# Nanobody variants against a Vibrionales glycosidase

The target is a glycosidase from Vibrionales, or possibly one domain of it.

Target sequence: MNMLKTSLAAALLVALAGCQSTAEPKGAAEPIVNLSQDEVVAFMAACDNPDSTAKGPISKPLFVVGTFADSDWKHVPQRKYTYKGNNFYQVVTQEKAGSSKMQYATELWFPQFTAKGNRMNVGELTPLTFGGYGTDTEVDIKEDGKYVWSLQFEGKGKPLHVMVNKCQ

Starting nanobody, numbered sequentially like the target: QVQLVESGGGLVQAGGSLRLSCAASGSTSGMLSMGWYRQAPGKQRELVAAIFIDGSIIYGDFVKGRFTISRGNAKNTVYLQMNSLSVEDTAVYYCAAMIQPPGSRPELYWGQGTQVTVSS

Co-folded model of the target and the binder:
């Protein structure tokens, strides 16, 4: 609980600086896209967006982790994010109705990301932040089914938004 | 439960060297990293160095190549070799371990700290 900020801050700087600040090709960098909030929400809610072959801003494998019955805070393949281009990451999972505590983390938990305010409501666009050590994000899944967990970053892997949606 | 025990602190003249040791005992299953933080009077605790189970190492910016973290043969011991010490390095140095208990997220665990005092 107490010293998470210090450990996280140092860890985040190393990860972010190593991933993106100098790796983008000249002239071939992903365009800076000024998506409206409606366009961001539509992309993050879609469960069939294709994977991108471009390199994303987060170099290490990233996962949805938490009290889910299939994983119990472990990093499992079915919860591994894939890069979708334009600084978006998504993973589609099978969920059972219920309440869960969770976070977004690499295998060594460095970096880790969390929903600002420690709560996610299905269908709600929420700010994404570094950290969350010592606290958990809570999410209530109201219905069994497939869900997409979406992360949006901005340049150099700075966290921007997070959303979870039921697939149609 | 995990216990972290530091040793090797003390008084040293500016320009000198000191080697800190930390041993972890008890429940160390799920350890992801061990390292060192420091806290000077009136300042926030700050990362000095950490070594992760995959061998990767991070240092705080103020270290500037003067300190080296290493892991002992038993892997539950870490060392901090501190060279070219200055008065600004005076602080309590804390051993820390990041450990993920079963069915939980990782947390940081702390030793009692060891005083390092650098005299001019």
């Amino acid at each position: 609980m107490n010293m998470l900020k210090t450990s996280l801050a140092a860890a985040l700087l190393v990860a972010l600086a190593g991933c993106q600040s100098t790796a983008e090709p000249k002239g071939a960098a992903e365009p800076i896209v000024n998506l409206s909030q409606d366009e961001v929400v539509a992309f993050m809610a879609a469960c069939d967006n294709p994977d991108s072959t471009a390199k994303g801003p987060i170099s290490k494998p990233l996962f949805v982790v938490g009290t889910f019955a299939d994983s119990d805070w472990k990093h499992v393949p079915q919860r591994k994010y894939t890069y979708k281009g334009n600084n978006f990451y998504q993973v589609v999972t099978q969920e059972k109705a219920g309440s869960s505590k969770m976070q977004y983390a690499t295998e060594l938990w460095f970096p880790q990301f969390t929903a600002k305010g420690n709560r996610m409501n299905v269908g709600e666009l929420t700010p994404l932040t570094f950290g969350g050590y010592g606290t958990d994000t809570e999410v209530d899944i109201k219905e069994d089914g497939k869900y997409v967990w979406s992360l949006q970053f901005e340049g150099k892997g700075k966290p921007l938004h997070v959303m979870v949606n039921k697939c149609q | 439960q995990v216990q972290l025990v530091e040793s090797g602190g003390g008084l040293v003249q500016a320009g000198g060297s000191l080697r800190l040791s930390c041993a972890a005992s008890g429940s160390t299953s799920g350890m992801l990293s061990m390292g060192w933080y420091r806290q000077a009077p009136g300042k926030q605790r700050e990362l000095v160095a950490a070594i992760f189970i995959d061998g990767s190492i991070i240092y705080g910016d103020f270290v500037k190549g003067r300190f080296t973290i290493s892991r002992g043969n038993a892997k539950n011991t870490v060392y901090l070799q501190m060279n070219s010490l200055s008065v600004e390095d005076t602080a309590v140095y804390y051993c820390a371990a990041m450990i993920q208990p079963p069915g939980s997220r990782p947390e940081l665990y702390w030793g009692q700290g060891t005083q390092v005092t650098v005299s001019s």

All structures and effects on binding here are computed predictions, not measurements.

## 1. P106K

What happens to affinity when P106K is introduced into the binder? Predicted affinity falls sharply. Pro106 in CDR3 rests against the target's Trp109, and with lysine there the nanobody cannot be placed reliably. A flexible, charged side chain may sacrifice both the ring contact and the loop's stiffness. The starting design remains the incumbent.

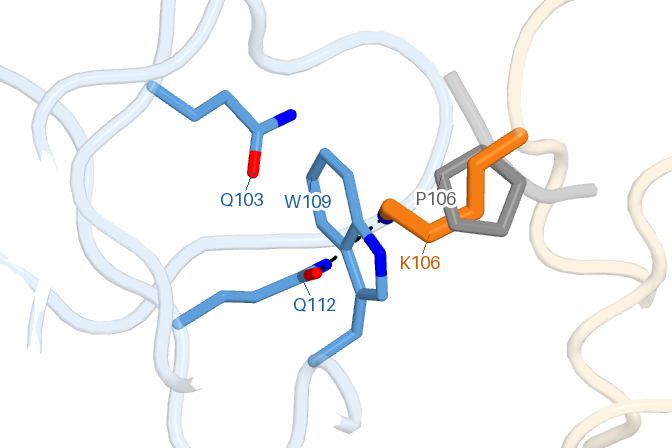
P106K beside target Gln103, Trp109 and Gln112, with the old side chain gray, the new one orange and target residues blue. Here and below, any dashes link polar atoms that lie close in one sampled model; a bond that most other predictions lack is treated as absent in the text.

## 2. R105F

Is binding worse or better with R105F? Far worse, by prediction, so the mutation is dropped. Arg105 in CDR3 lies against target Trp73 and Trp109, hydrogen-bonds to the backbone of Gly134 and Thr135, and forms a salt bridge with Asp136. Phenylalanine cannot supply those polar interactions, which may explain why no convincing complex emerges.

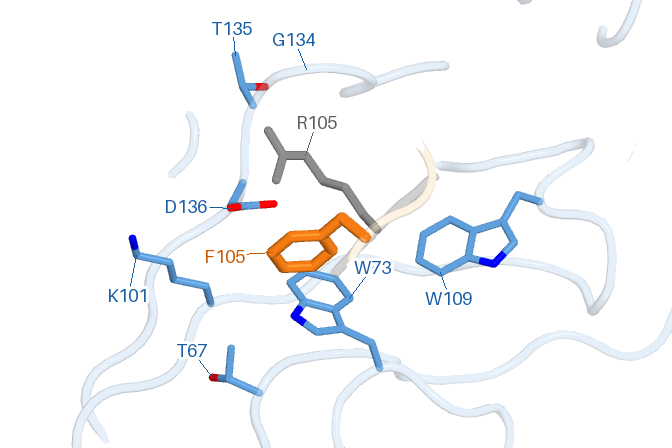
R105F laid onto the incumbent's pose, near target Trp73, Trp109 and Asp136.

## 3. G103A+R105L

Does G103A+R105L make a better, worse or equivalent binder? A much worse one is predicted, and the incumbent stays. In CDR3, Gly103 only grazes target Asp72 and Trp73, whereas Arg105 bonds to the target loop bearing Asp136. The variant has no dependable placement. Leucine's lack of a polar group is a plausible cause, though the two mutations are not separated.

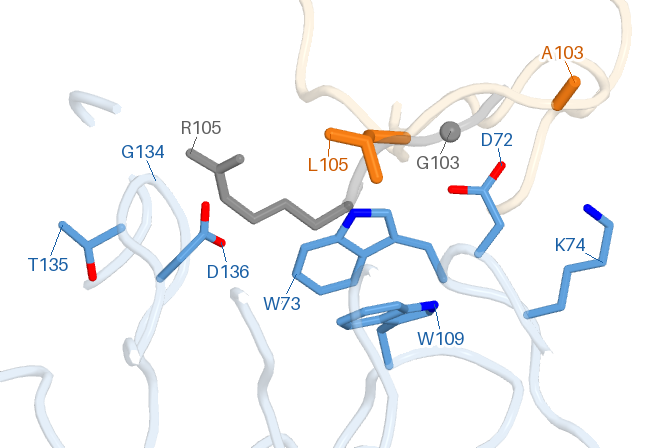
G103A+R105L laid onto the incumbent's pose, near target Asp72, Trp73, Trp109 and Asp136.

## 4. G103A+S104T

Is G103A+S104T harmful or helpful? Neither, according to the prediction, and the pair is not kept. Gly103 and Ser104 in CDR3 brush target Trp73, while their replacements make no lasting contact. The nanobody shifts, and its Leu32, Ile53 and Asp54 leave target Leu108 at no evident cost. Tolerance of alanine here points toward R105L as the trouble in trial 3.

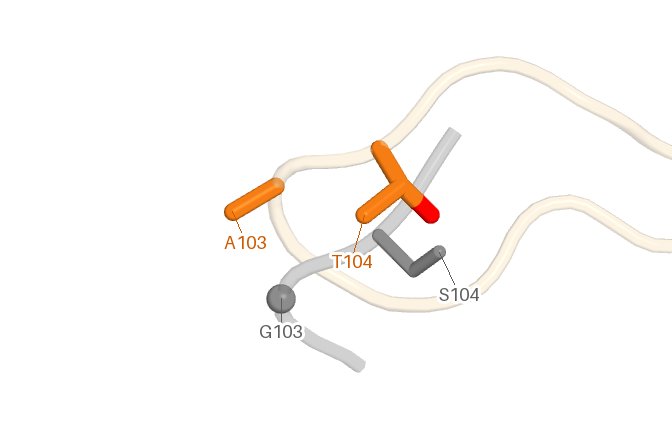
G103A+S104T with the old binder laid onto the new pose and no target residue near enough to draw.

## 5. E107R

How does affinity respond to E107R? It is predicted to rise, and this variant becomes the incumbent. Neither glutamate nor arginine at this CDR3 position touches the target consistently, so the contacts do not explain the gain. Reversing the charge might suit a site that includes the target's acidic Asp72 and Asp136.

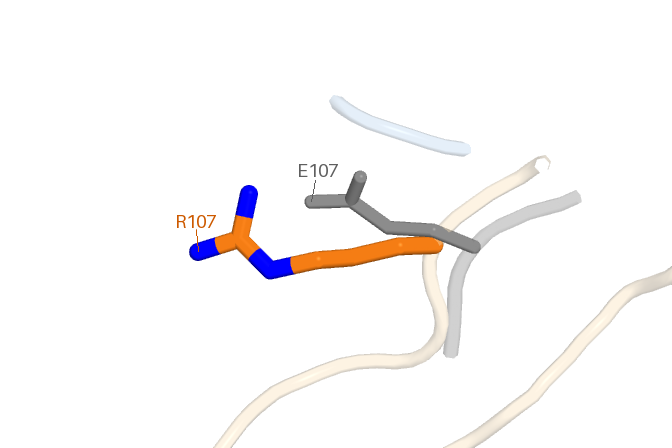
E107R, with no target residue close enough to show.

## 6. F52L

Is binding better or worse with F52L? Neither: computed binding is about the same, and Phe52 stays. This CDR2 ring sits against target Phe110, and leucine reaches both Phe110 and Leu108. In the shifted pose, binder Leu47 and Ala50 also meet Phe110, and binder Ser56 hydrogen-bonds to target Lys60. However, binder Gln100 loses its hydrogen bond to target Trp109, and binder Arg105 lets go of target Gly134. The gains and losses seem to cancel.

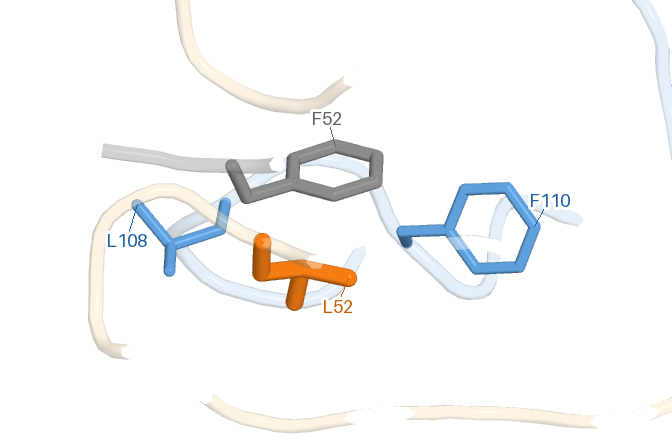
F52L beside target Leu108 and Phe110.

## 7. R105V+P106I

How does R105V+P106I rate: better, worse or equivalent? It gives a far worse binder in the prediction and is discarded. Valine cannot reproduce the bonds from binder Arg105 to target Gly134, Thr135 and Asp136, and isoleucine replaces the proline ring that meets target Trp109. The resulting binding mode is uncertain, and either CDR3 mutation could be responsible.

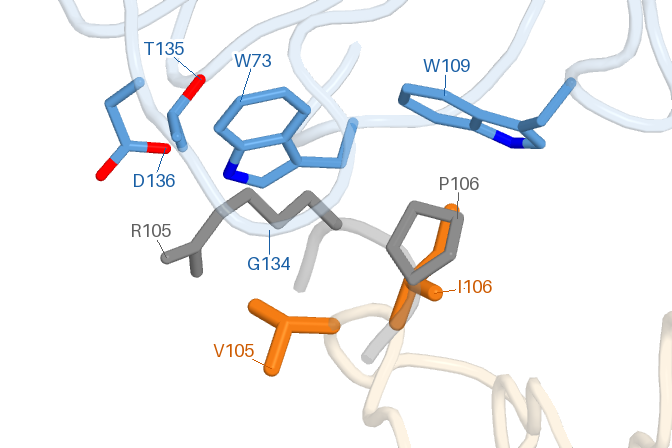
R105V+P106I laid onto the incumbent's pose, near target Trp73, Trp109 and Asp136.

## 8. L32F+D54N

Does L32F+D54N help or harm? It appears to harm predicted binding severely, so the incumbent stands. Leu32 in CDR1 contacts target Trp109, and Asp54 in CDR2 contacts target Leu108. With both changed, no trustworthy pose is found. The larger ring may crowd the tryptophan, or the lost charge may matter near target Lys60, but this trial cannot tell which.

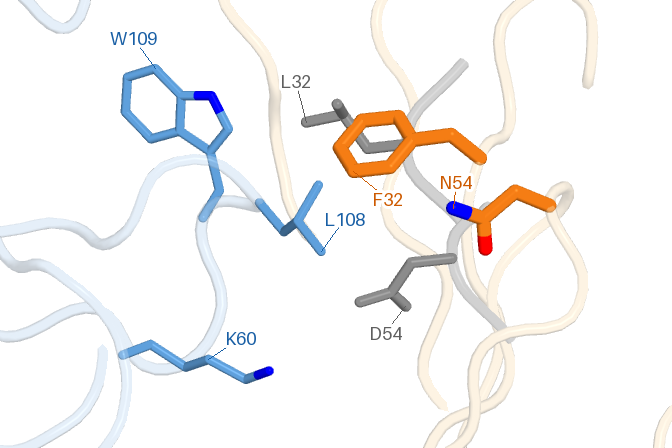
L32F+D54N with target Lys60, Leu108 and Trp109.

## 9. I58L+R105S

What does I58L+R105S do to affinity? Modelled affinity rises, and both mutations join E107R in the incumbent. Leu58 in CDR2 leans on target Phe110 as isoleucine did. Ser105 in CDR3 gives up arginine's salt bridge and backbone bonds, but nestles against target Trp73 and Trp109 and hydrogen-bonds to Asp136. A small polar residue apparently suffices here, although neither mutation can be credited alone.

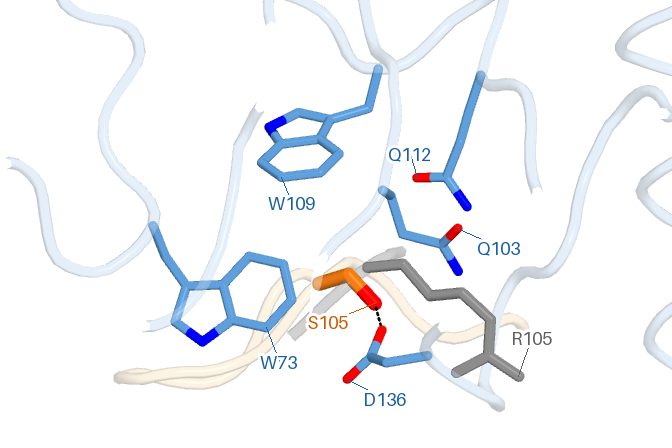
R105S with the old binder laid onto the new pose, near target Trp73, Trp109 and Asp136.

## 10. S104M

Is binding worse or better with S104M? It is expected to be essentially unchanged, and serine is retained. Although the pose shifts, methionine only skims target Trp73, just as serine does. This CDR3 position seems too peripheral for a longer hydrophobic side chain to add much.

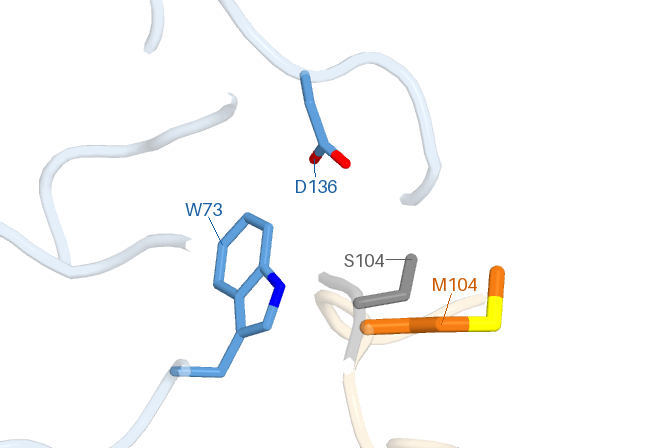
S104M near target Trp73 and Asp136.

## 11. S105A

Does S105A yield a better, worse or equivalent binder? A worse one, as modelled, so Ser105 stays. Alanine still fits against target Trp73 and Trp109 but lacks the hydroxyl that bonds to Asp136. The pose adjusts and binder Arg107 forms a salt bridge with that aspartate, apparently without making up the loss.

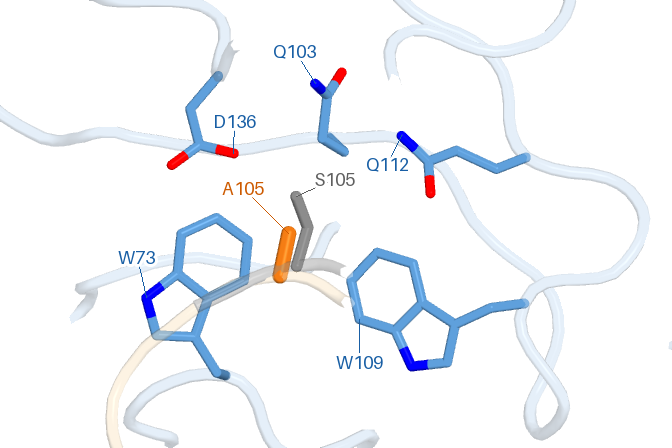
S105A among target Trp73, Trp109 and Asp136.

## 12. S105T

Is S105T harmful or helpful? Harmful, the prediction suggests, and it is not carried forward. Threonine keeps serine's contacts with target Trp73 and Trp109 but, despite its hydroxyl, loses the hydrogen bond to Asp136. Its extra methyl may prevent the required geometry. The shifted pose links binder Asp54 to target Lys60 and binder Gln100 to the backbone of target Trp73, which seems insufficient compensation.

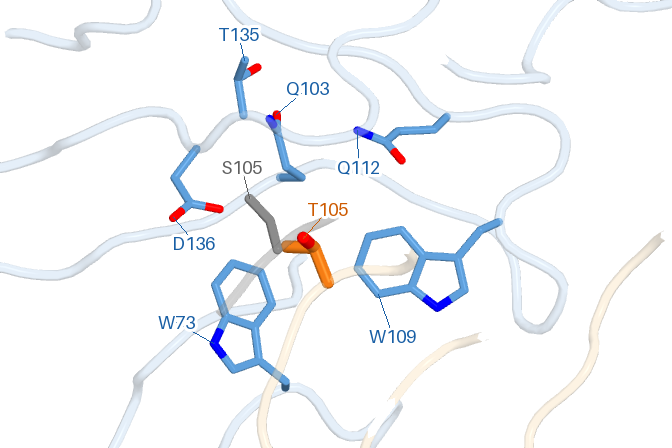
S105T among target Trp73, Trp109, Thr135 and Asp136.

## 13. Q100L

What happens to affinity with Q100L? Computed affinity falls, and glutamine is kept. Gln100 in CDR3 both lies against target Trp109 and hydrogen-bonds to it. Leucine preserves only the nonpolar contact as the pose moves, suggesting that the amide matters even beside a large aromatic ring.

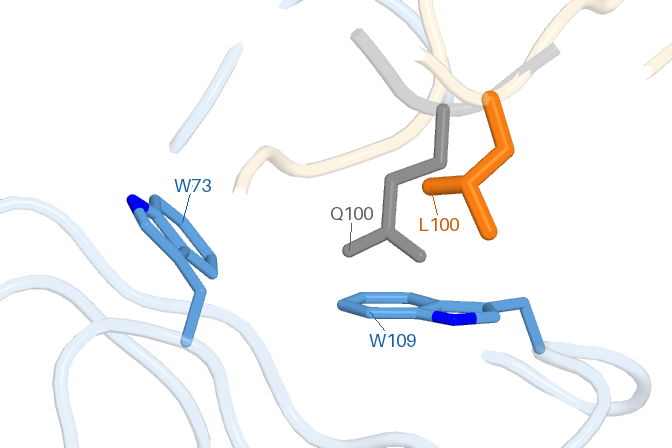
Q100L beside target Trp73 and Trp109.

## 14. G103V

Is binding better or worse with G103V? Neither: predicted binding holds roughly steady, and the incumbent is unchanged. Gly103 in CDR3 now hydrogen-bonds to target Trp73 through its own backbone, and valine does the same. That bond needs no particular side chain, which probably explains the tolerance.

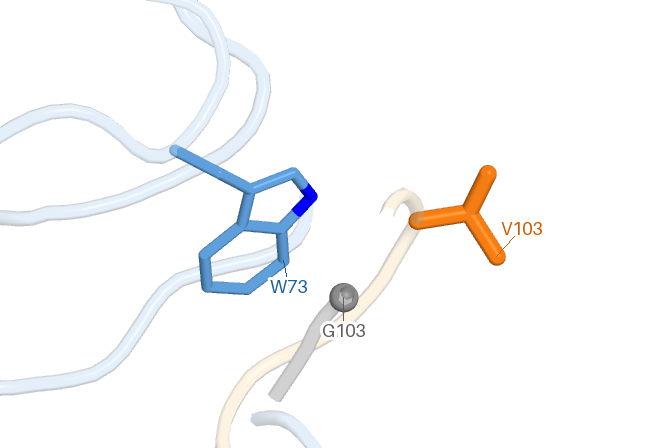
G103V next to target Trp73.

## 15. M98Y

Is the M98Y variant a better, worse or equivalent binder? It is predicted to be better and becomes the incumbent. Met98 in CDR3 rests on target Tyr133, whereas tyrosine hydrogen-bonds to target Gln112. As the pose shifts, binder Arg107 takes up contact with Tyr133, binder Asp54 forms a salt bridge with target Lys60, and binder Gln100 bonds to the backbone of target Trp73. The gain may reflect both tyrosine's polar reach and this wider rearrangement.

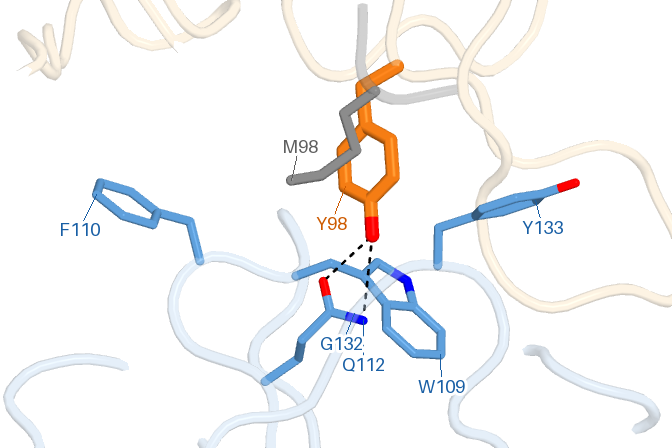
M98Y with target Trp109, Phe110, Gln112 and Tyr133.

## Which design ranks highest?

The best design carries I58L+M98Y+R105S+E107R. It is predicted to bind far better than the start, and its interface is modelled with confidence.

Final sequence: QVQLVESGGGLVQAGGSLRLSCAASGSTSGMLSMGWYRQAPGKQRELVAAIFIDGSILYGDFVKGRFTISRGNAKNTVYLQMNSLSVEDTAVYYCAAYIQPPGSSPRLYWGQGTQVTVSS

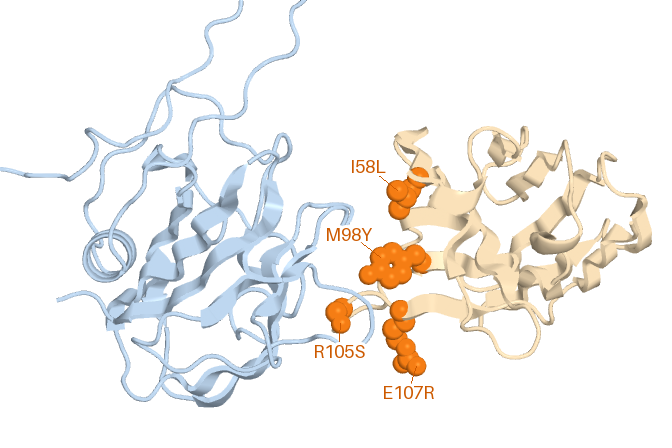
The final complex, with the target pale blue, the binder pale orange and the side chains that differ from the start as orange spheres.

## What does this target want from a binder?

The predictions favor a CDR3 that fits against the target's Trp73 and Trp109 while making well-placed hydrogen bonds. In the binder, that means tyrosine at 98 to reach target Gln112, glutamine at 100 to bond with both tryptophans, serine at 105 for target Asp136, and proline at 106 against Trp109. Arginine is preferred to glutamate at binder position 107, while 103 and 104 tolerate the substitutions tried apart from changes at 105.

CDR1 and CDR2 supply mostly hydrophobic support. Binder Leu32 and Ile53 cover target Leu108, binder Phe52 and Leu58 cover target Phe110, and binder Asp54 pairs with target Lys60. Leucine serves about equally well at 52.

The predictions disfavor nonpolar residues or threonine at binder position 105, leucine at 100, lysine at 106 and the L32F+D54N pair. Although the site is rich in aromatic rings, they argue against trading its hydrogen bonds for hydrophobic contact alone.